Researcher: The target is a BLUF domain-containing protein from Maricaulis: MLQPDVRMLHRMVLAARSKIDTGPGALNGAFGSVLASCMRTSVAEGVTGGMVVEAGHFLEVLEGGDEALCAYHDRAANDDRVDGLQVLEFVPVLRREYATWAVAVSKPGVTQPDLMVAINEKRAGPFAVSQHVRRVLKTGVLAETPPLCVAA

The starting nanobody, numbered sequentially, is: QVQLQESGGGLVQAGGSLRLSCTVSGRTDDINVLGWFRQAAGKGREFVAAMFWRNGLTYHTDSVKGRFTISKDSAKNTMYLQMNSLKPEDTAVYYCAHLEPGKSQYLAEEYDNWGQGTQVTVSS

Modeller: Every structure and binding verdict here is computed, not measured.

Researcher: The first change is A108→P, in CDR3, where alanine has no steady target contact. Is this mutant predicted to be at least as good as the start?

Modeller: Yes, it roughly matches it. Proline makes no steady contact either, and the start remains the incumbent.

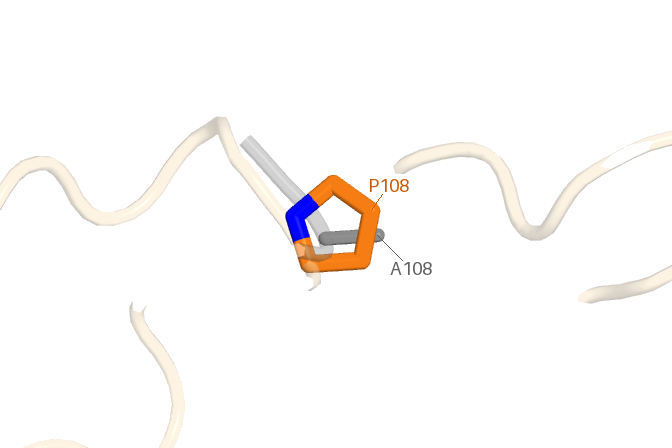
A108→P, with no target residue near enough to draw; close-ups show old side chains in gray, new ones in orange and target residues in blue. Dashes in these pictures mark polar contacts in a single prediction; only those that persist from model to model count as bonds in the text.

Researcher: L57 in CDR2 rests against the target's H73 and F90. Where does L57→R stand relative to the incumbent?

Modeller: Behind it, with no reliable pose predicted. A long, charged side chain probably suits that aromatic patch poorly.

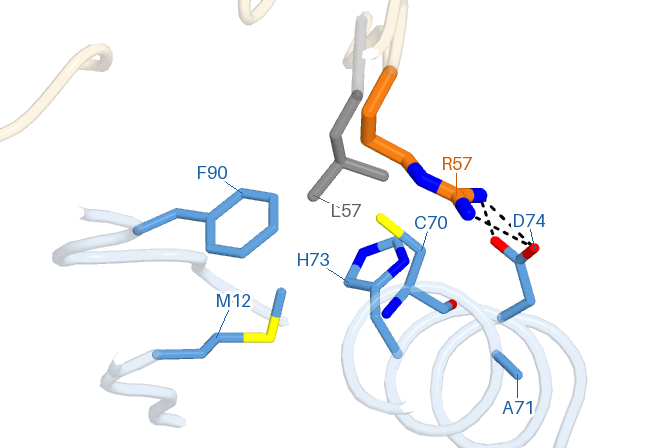
L57→R, with target residues including C70, H73 and F90.

Researcher: R54, also in CDR2, lies against the target's P92. Would R54→L tighten or loosen the grip?

Modeller: Loosen it, the prediction says, and the placement becomes uncertain. Leucine may lack arginine's reach or its polar tip.

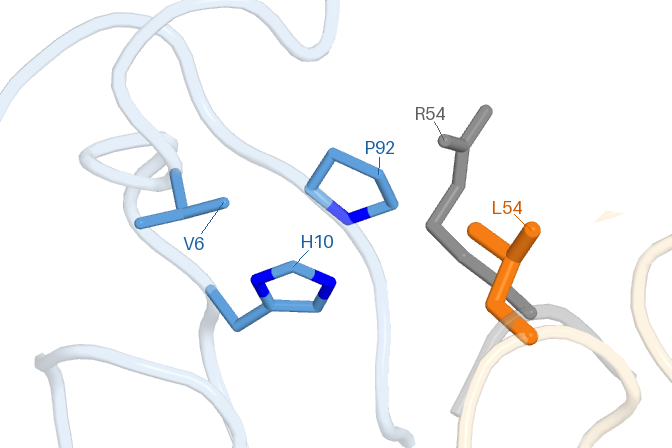
R54→L, with target V6, H10 and P92.

Researcher: Take Y59→T + K103→R + Y106→D. Y59 in CDR2 has no steady contact. In CDR3, K103 grazes the target's L88 and P126, and Y106 leans on its Q86 and K122. Does this meet the incumbent's standard?

Modeller: No, it is predicted to fall short, without a trustworthy pose. Trading tyrosine's ring for a small acid could cost packing, but the three changes can't be separated.

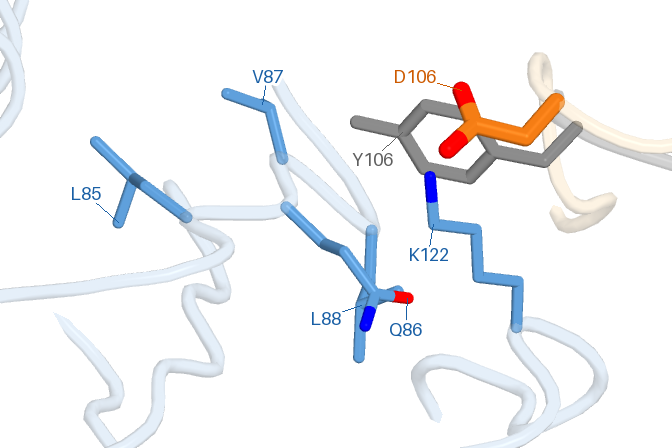
Y106→D, with target residues including Q86 and K122.

Researcher: Back to the arginine beside the target's P92. How does R54→W compare?

Modeller: It trails in the prediction and finds no dependable pose. Both hydrophobic replacements do worse, suggesting that arginine's flexibility or charge matters.

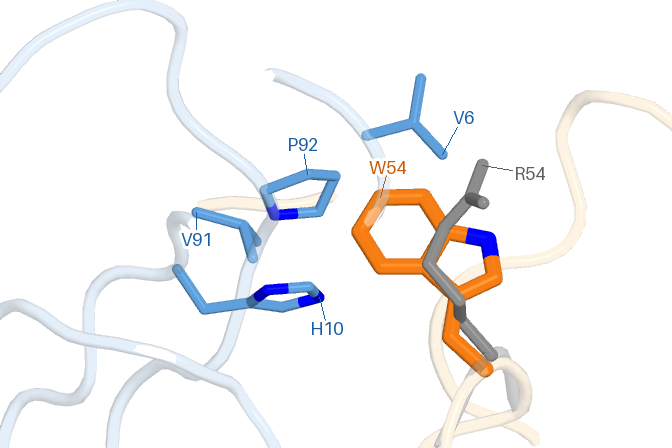
R54→W laid onto the earlier design's pose, with target V6, H10, V91 and P92.

Researcher: T58 in CDR2 has no steady target contact. What does T58→A do to the grip?

Modeller: It tightens the predicted grip greatly, making this the incumbent. Alanine has no steady contact either, but the binder's N55 gains a hydrogen bond to the target's D66. The loop may settle differently, though contacts alone hardly explain so large a gain.

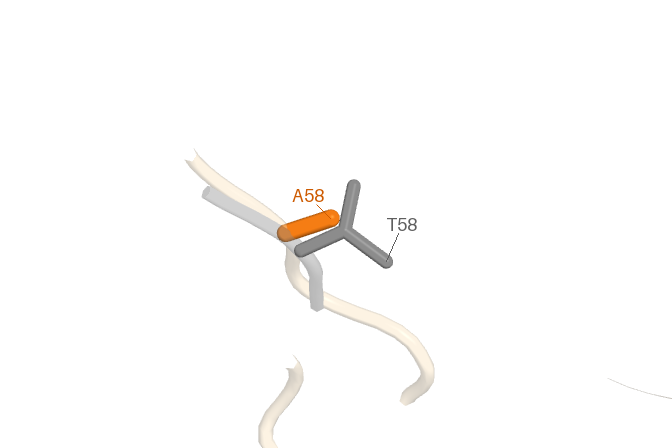
T58→A, with no target residue near enough to draw.

Researcher: S104 in CDR3 hydrogen-bonds to the backbone of the target's K122. Does S104→P clear the incumbent's bar?

Modeller: Yes, it is predicted to surpass it, and is carried forward. The hydrogen bond goes, but proline nestles against the target's R123, A124 and G125. That packing, perhaps with a stiffer CDR3, seems to outweigh the loss.

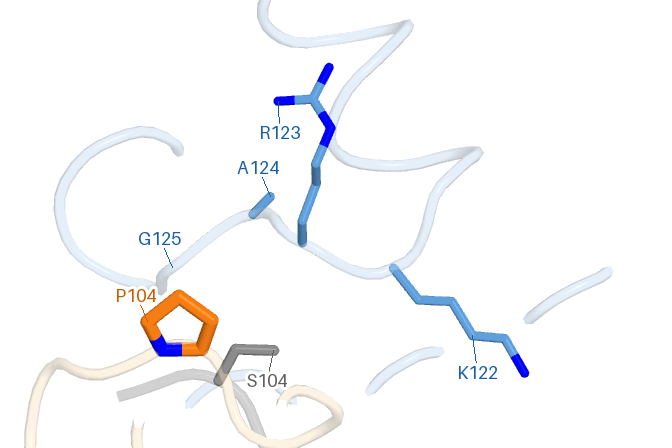
S104→P, with target K122, R123, A124 and G125.

Researcher: Y106 sits against the target's Q86 and K122. Where does Y106→M place?

Modeller: Far behind in predicted binding, with no credible pose. A flat ring probably supports those long polar side chains better than flexible methionine, which also fits the earlier mutant containing aspartate here.

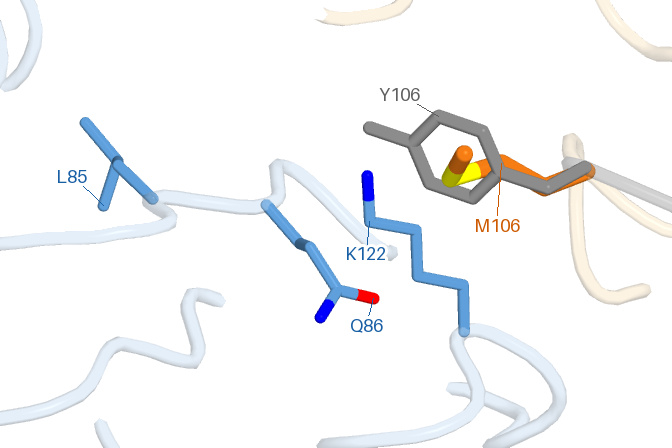
Y106→M, with target L85, Q86 and K122.

Researcher: D30 in CDR1 has no steady target contact. Would D30→S strengthen or weaken binding?

Modeller: Neither, going by the prediction. Serine also stays out of the interface, so the charge seems unimportant. The incumbent keeps D30.

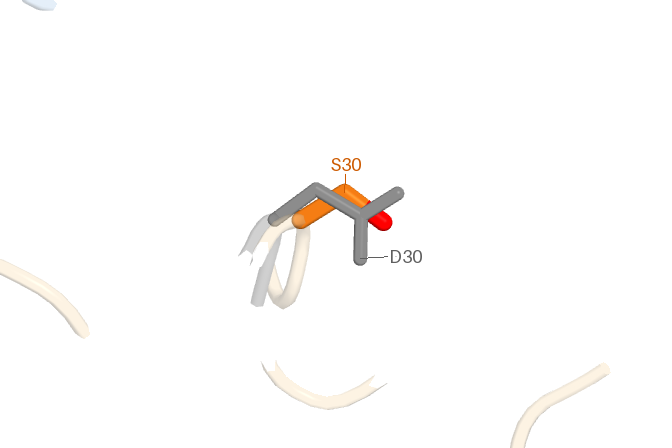
D30→S, with no target residue near enough to draw.

Researcher: F52 in CDR2 covers the target's V87, E89 and F90. Is F52→I at least as good?

Modeller: No, it is predicted to fall far short, and its position on the target is unresolved. Isoleucine is hydrophobic too, but probably cannot span that strand as a broad ring does.

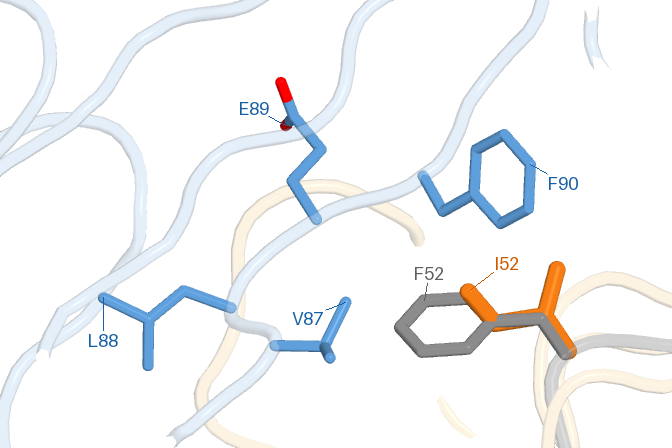
F52→I laid onto the earlier design's pose, with target V87, L88, E89 and F90.

Researcher: Now D30→S + N55→T + Q105→N. D30 is outside the interface. N55 in CDR2 hydrogen-bonds to the target's H10 and D66 and touches F90. Q105 in CDR3 hydrogen-bonds to the target's V87 backbone and touches L88. Where does this mutant stand?

Modeller: Ahead in the prediction, so all three changes enter the incumbent. T55 keeps the F90 contact without either hydrogen bond, N105 keeps the backbone bond without the L88 contact, and S30 stays clear. These losses don't explain the gain. D30→S alone is neutral, which points toward the other two without separating them.

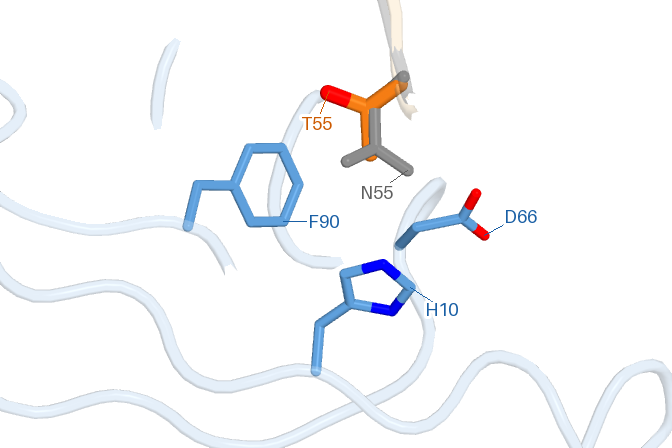
N55→T, with target H10, D66 and F90.

Researcher: N105 now holds that hydrogen bond to the target's V87 backbone. Would N105→M tighten or loosen the hold?

Modeller: Loosen it sharply, as modelled. Methionine only brushes V87. It lacks the amide shared by glutamine and asparagine, so the lost bond is the likely cause.

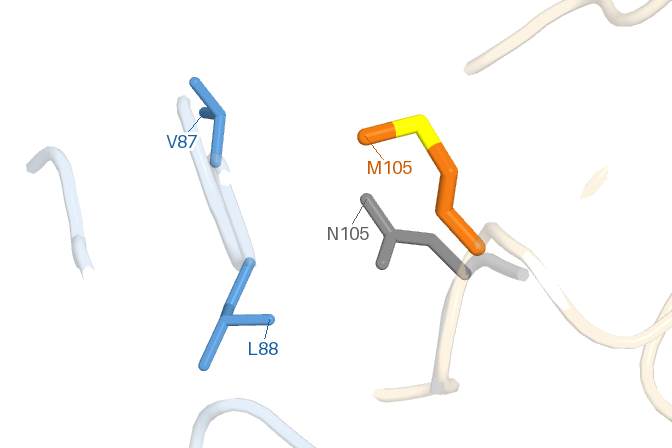
N105→M, with target V87 and L88.

Researcher: Consider T55→N + P104→N + N105→Y. The old residues meet the target's F90, R123–G125 loop and V87 backbone, respectively. Does this measure up to the incumbent?

Modeller: No, predicted binding is far poorer, with no convincing pose. Earlier incumbents accommodate N55, so losing the proline and the amide at 105 is more suspect, though nothing here is isolated.

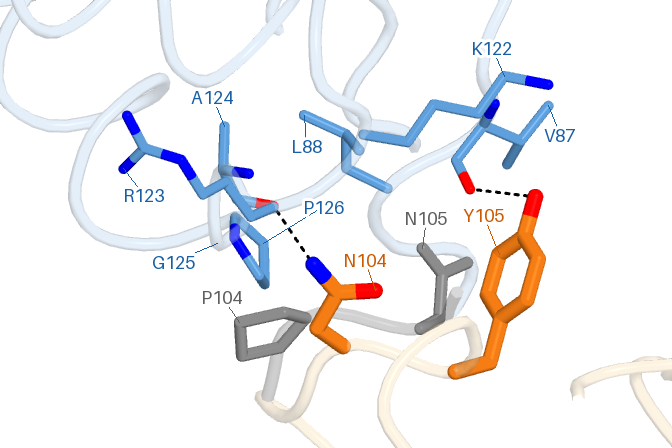
P104→N + N105→Y, with target V87, L88 and K122 through P126.

Researcher: Next is T55→S + P101→I + G102→E. T55 touches the target's F90. In CDR3, P101 has no steady contact and G102 skims the target's E89 and P126. How does it rank?

Modeller: Far below the incumbent, with no reliable pose predicted. Replacing proline and glycine could reshape CDR3, glutamate could repel E89, and serine offers F90 less surface. Any of these might contribute.

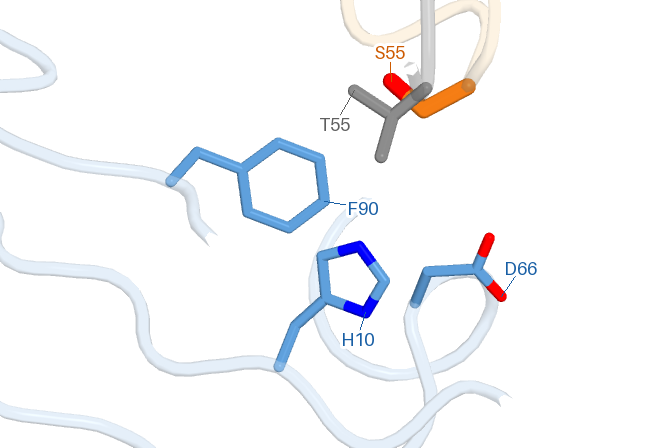
T55→S, with target H10, D66 and F90.

Researcher: In the incumbent, L57 contacts the target's C70, H73, V87 and F90. Which way does L57→S move the grip?

Modeller: The expected grip is much looser, and no pose is convincing. Serine is probably too small and polar. Together with the arginine result, this suggests the site favors hydrophobic bulk.

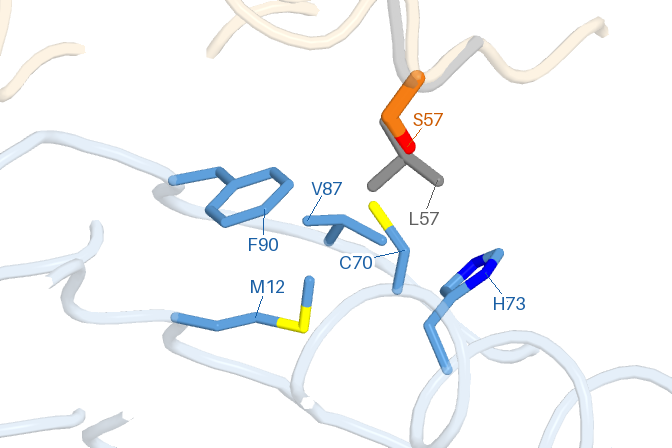
L57→S laid onto the earlier design's pose, with target M12, C70, H73, V87 and F90.

Researcher: Take F52→I + T55→I + L107→D. F52 spans the target's V87, E89 and F90, T55 touches F90, and L107 in CDR3 rests on the target's R123. Does this clear the bar?

Modeller: No, it misses widely in the prediction. Both isoleucines touch only F90, and D107 merely grazes K122 and R123. Elsewhere, the binder's Y59 meets V87 while L57 loses it, its K65 hydrogen-bonds to the target's A77 backbone, and its D62 approaches the target's like-charged D83. The binder seems to shift. F52→I is damaging alone, so the other changes' effects remain unclear.

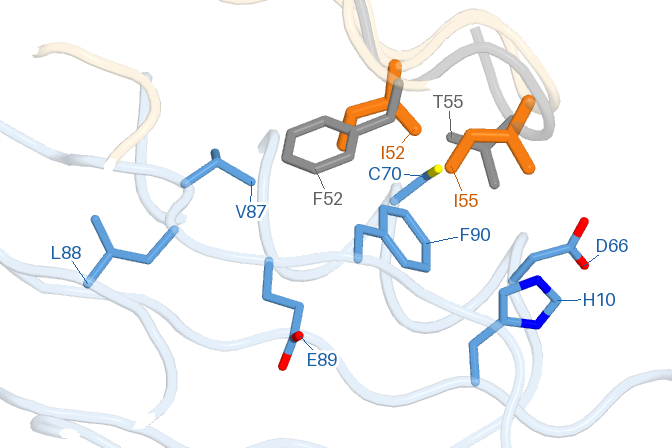
F52→I + T55→I, with target residues including V87, E89 and F90.

Researcher: Which design is best overall?

Modeller: The one carrying D30→S + N55→T + T58→A + S104→P + Q105→N. It has a confidently modelled interface and is predicted to bind far better than the start: QVQLQESGGGLVQAGGSLRLSCTVSGRTDSINVLGWFRQAAGKGREFVAAMFWRTGLAYHTDSVKGRFTISKDSAKNTMYLQMNSLKPEDTAVYYCAHLEPGKPNYLAEEYDNWGQGTQVTVSS

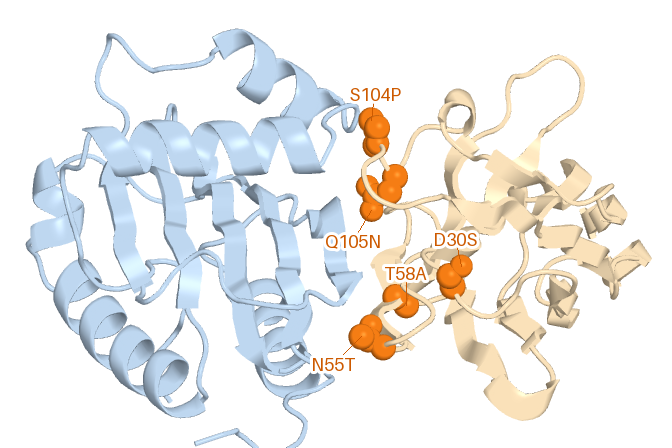
The final complex, with the target pale blue, the binder pale orange and side chains that differ from the start as orange spheres.

Researcher: What does this target want from a binder?

Modeller: The predictions favor covering its V87–F90 strand and neighboring helix from CDR2, with an aromatic ring at binder position 52, hydrophobic leucine at 57 and threonine or asparagine at 55. They also favor arginine at 54 beside the target's P92, and alanine at 58 despite its lack of contact.

In CDR3, they favor proline at 104 against the target's R123–G125 loop, an amide at 105 bonding to the V87 backbone, and tyrosine at 106 against Q86 and K122. L107 touches R123 but is never changed alone.

They argue against losing the rings at 52 and 106, placing small polar or charged residues at 57, and putting hydrophobic replacements at 54 or 105.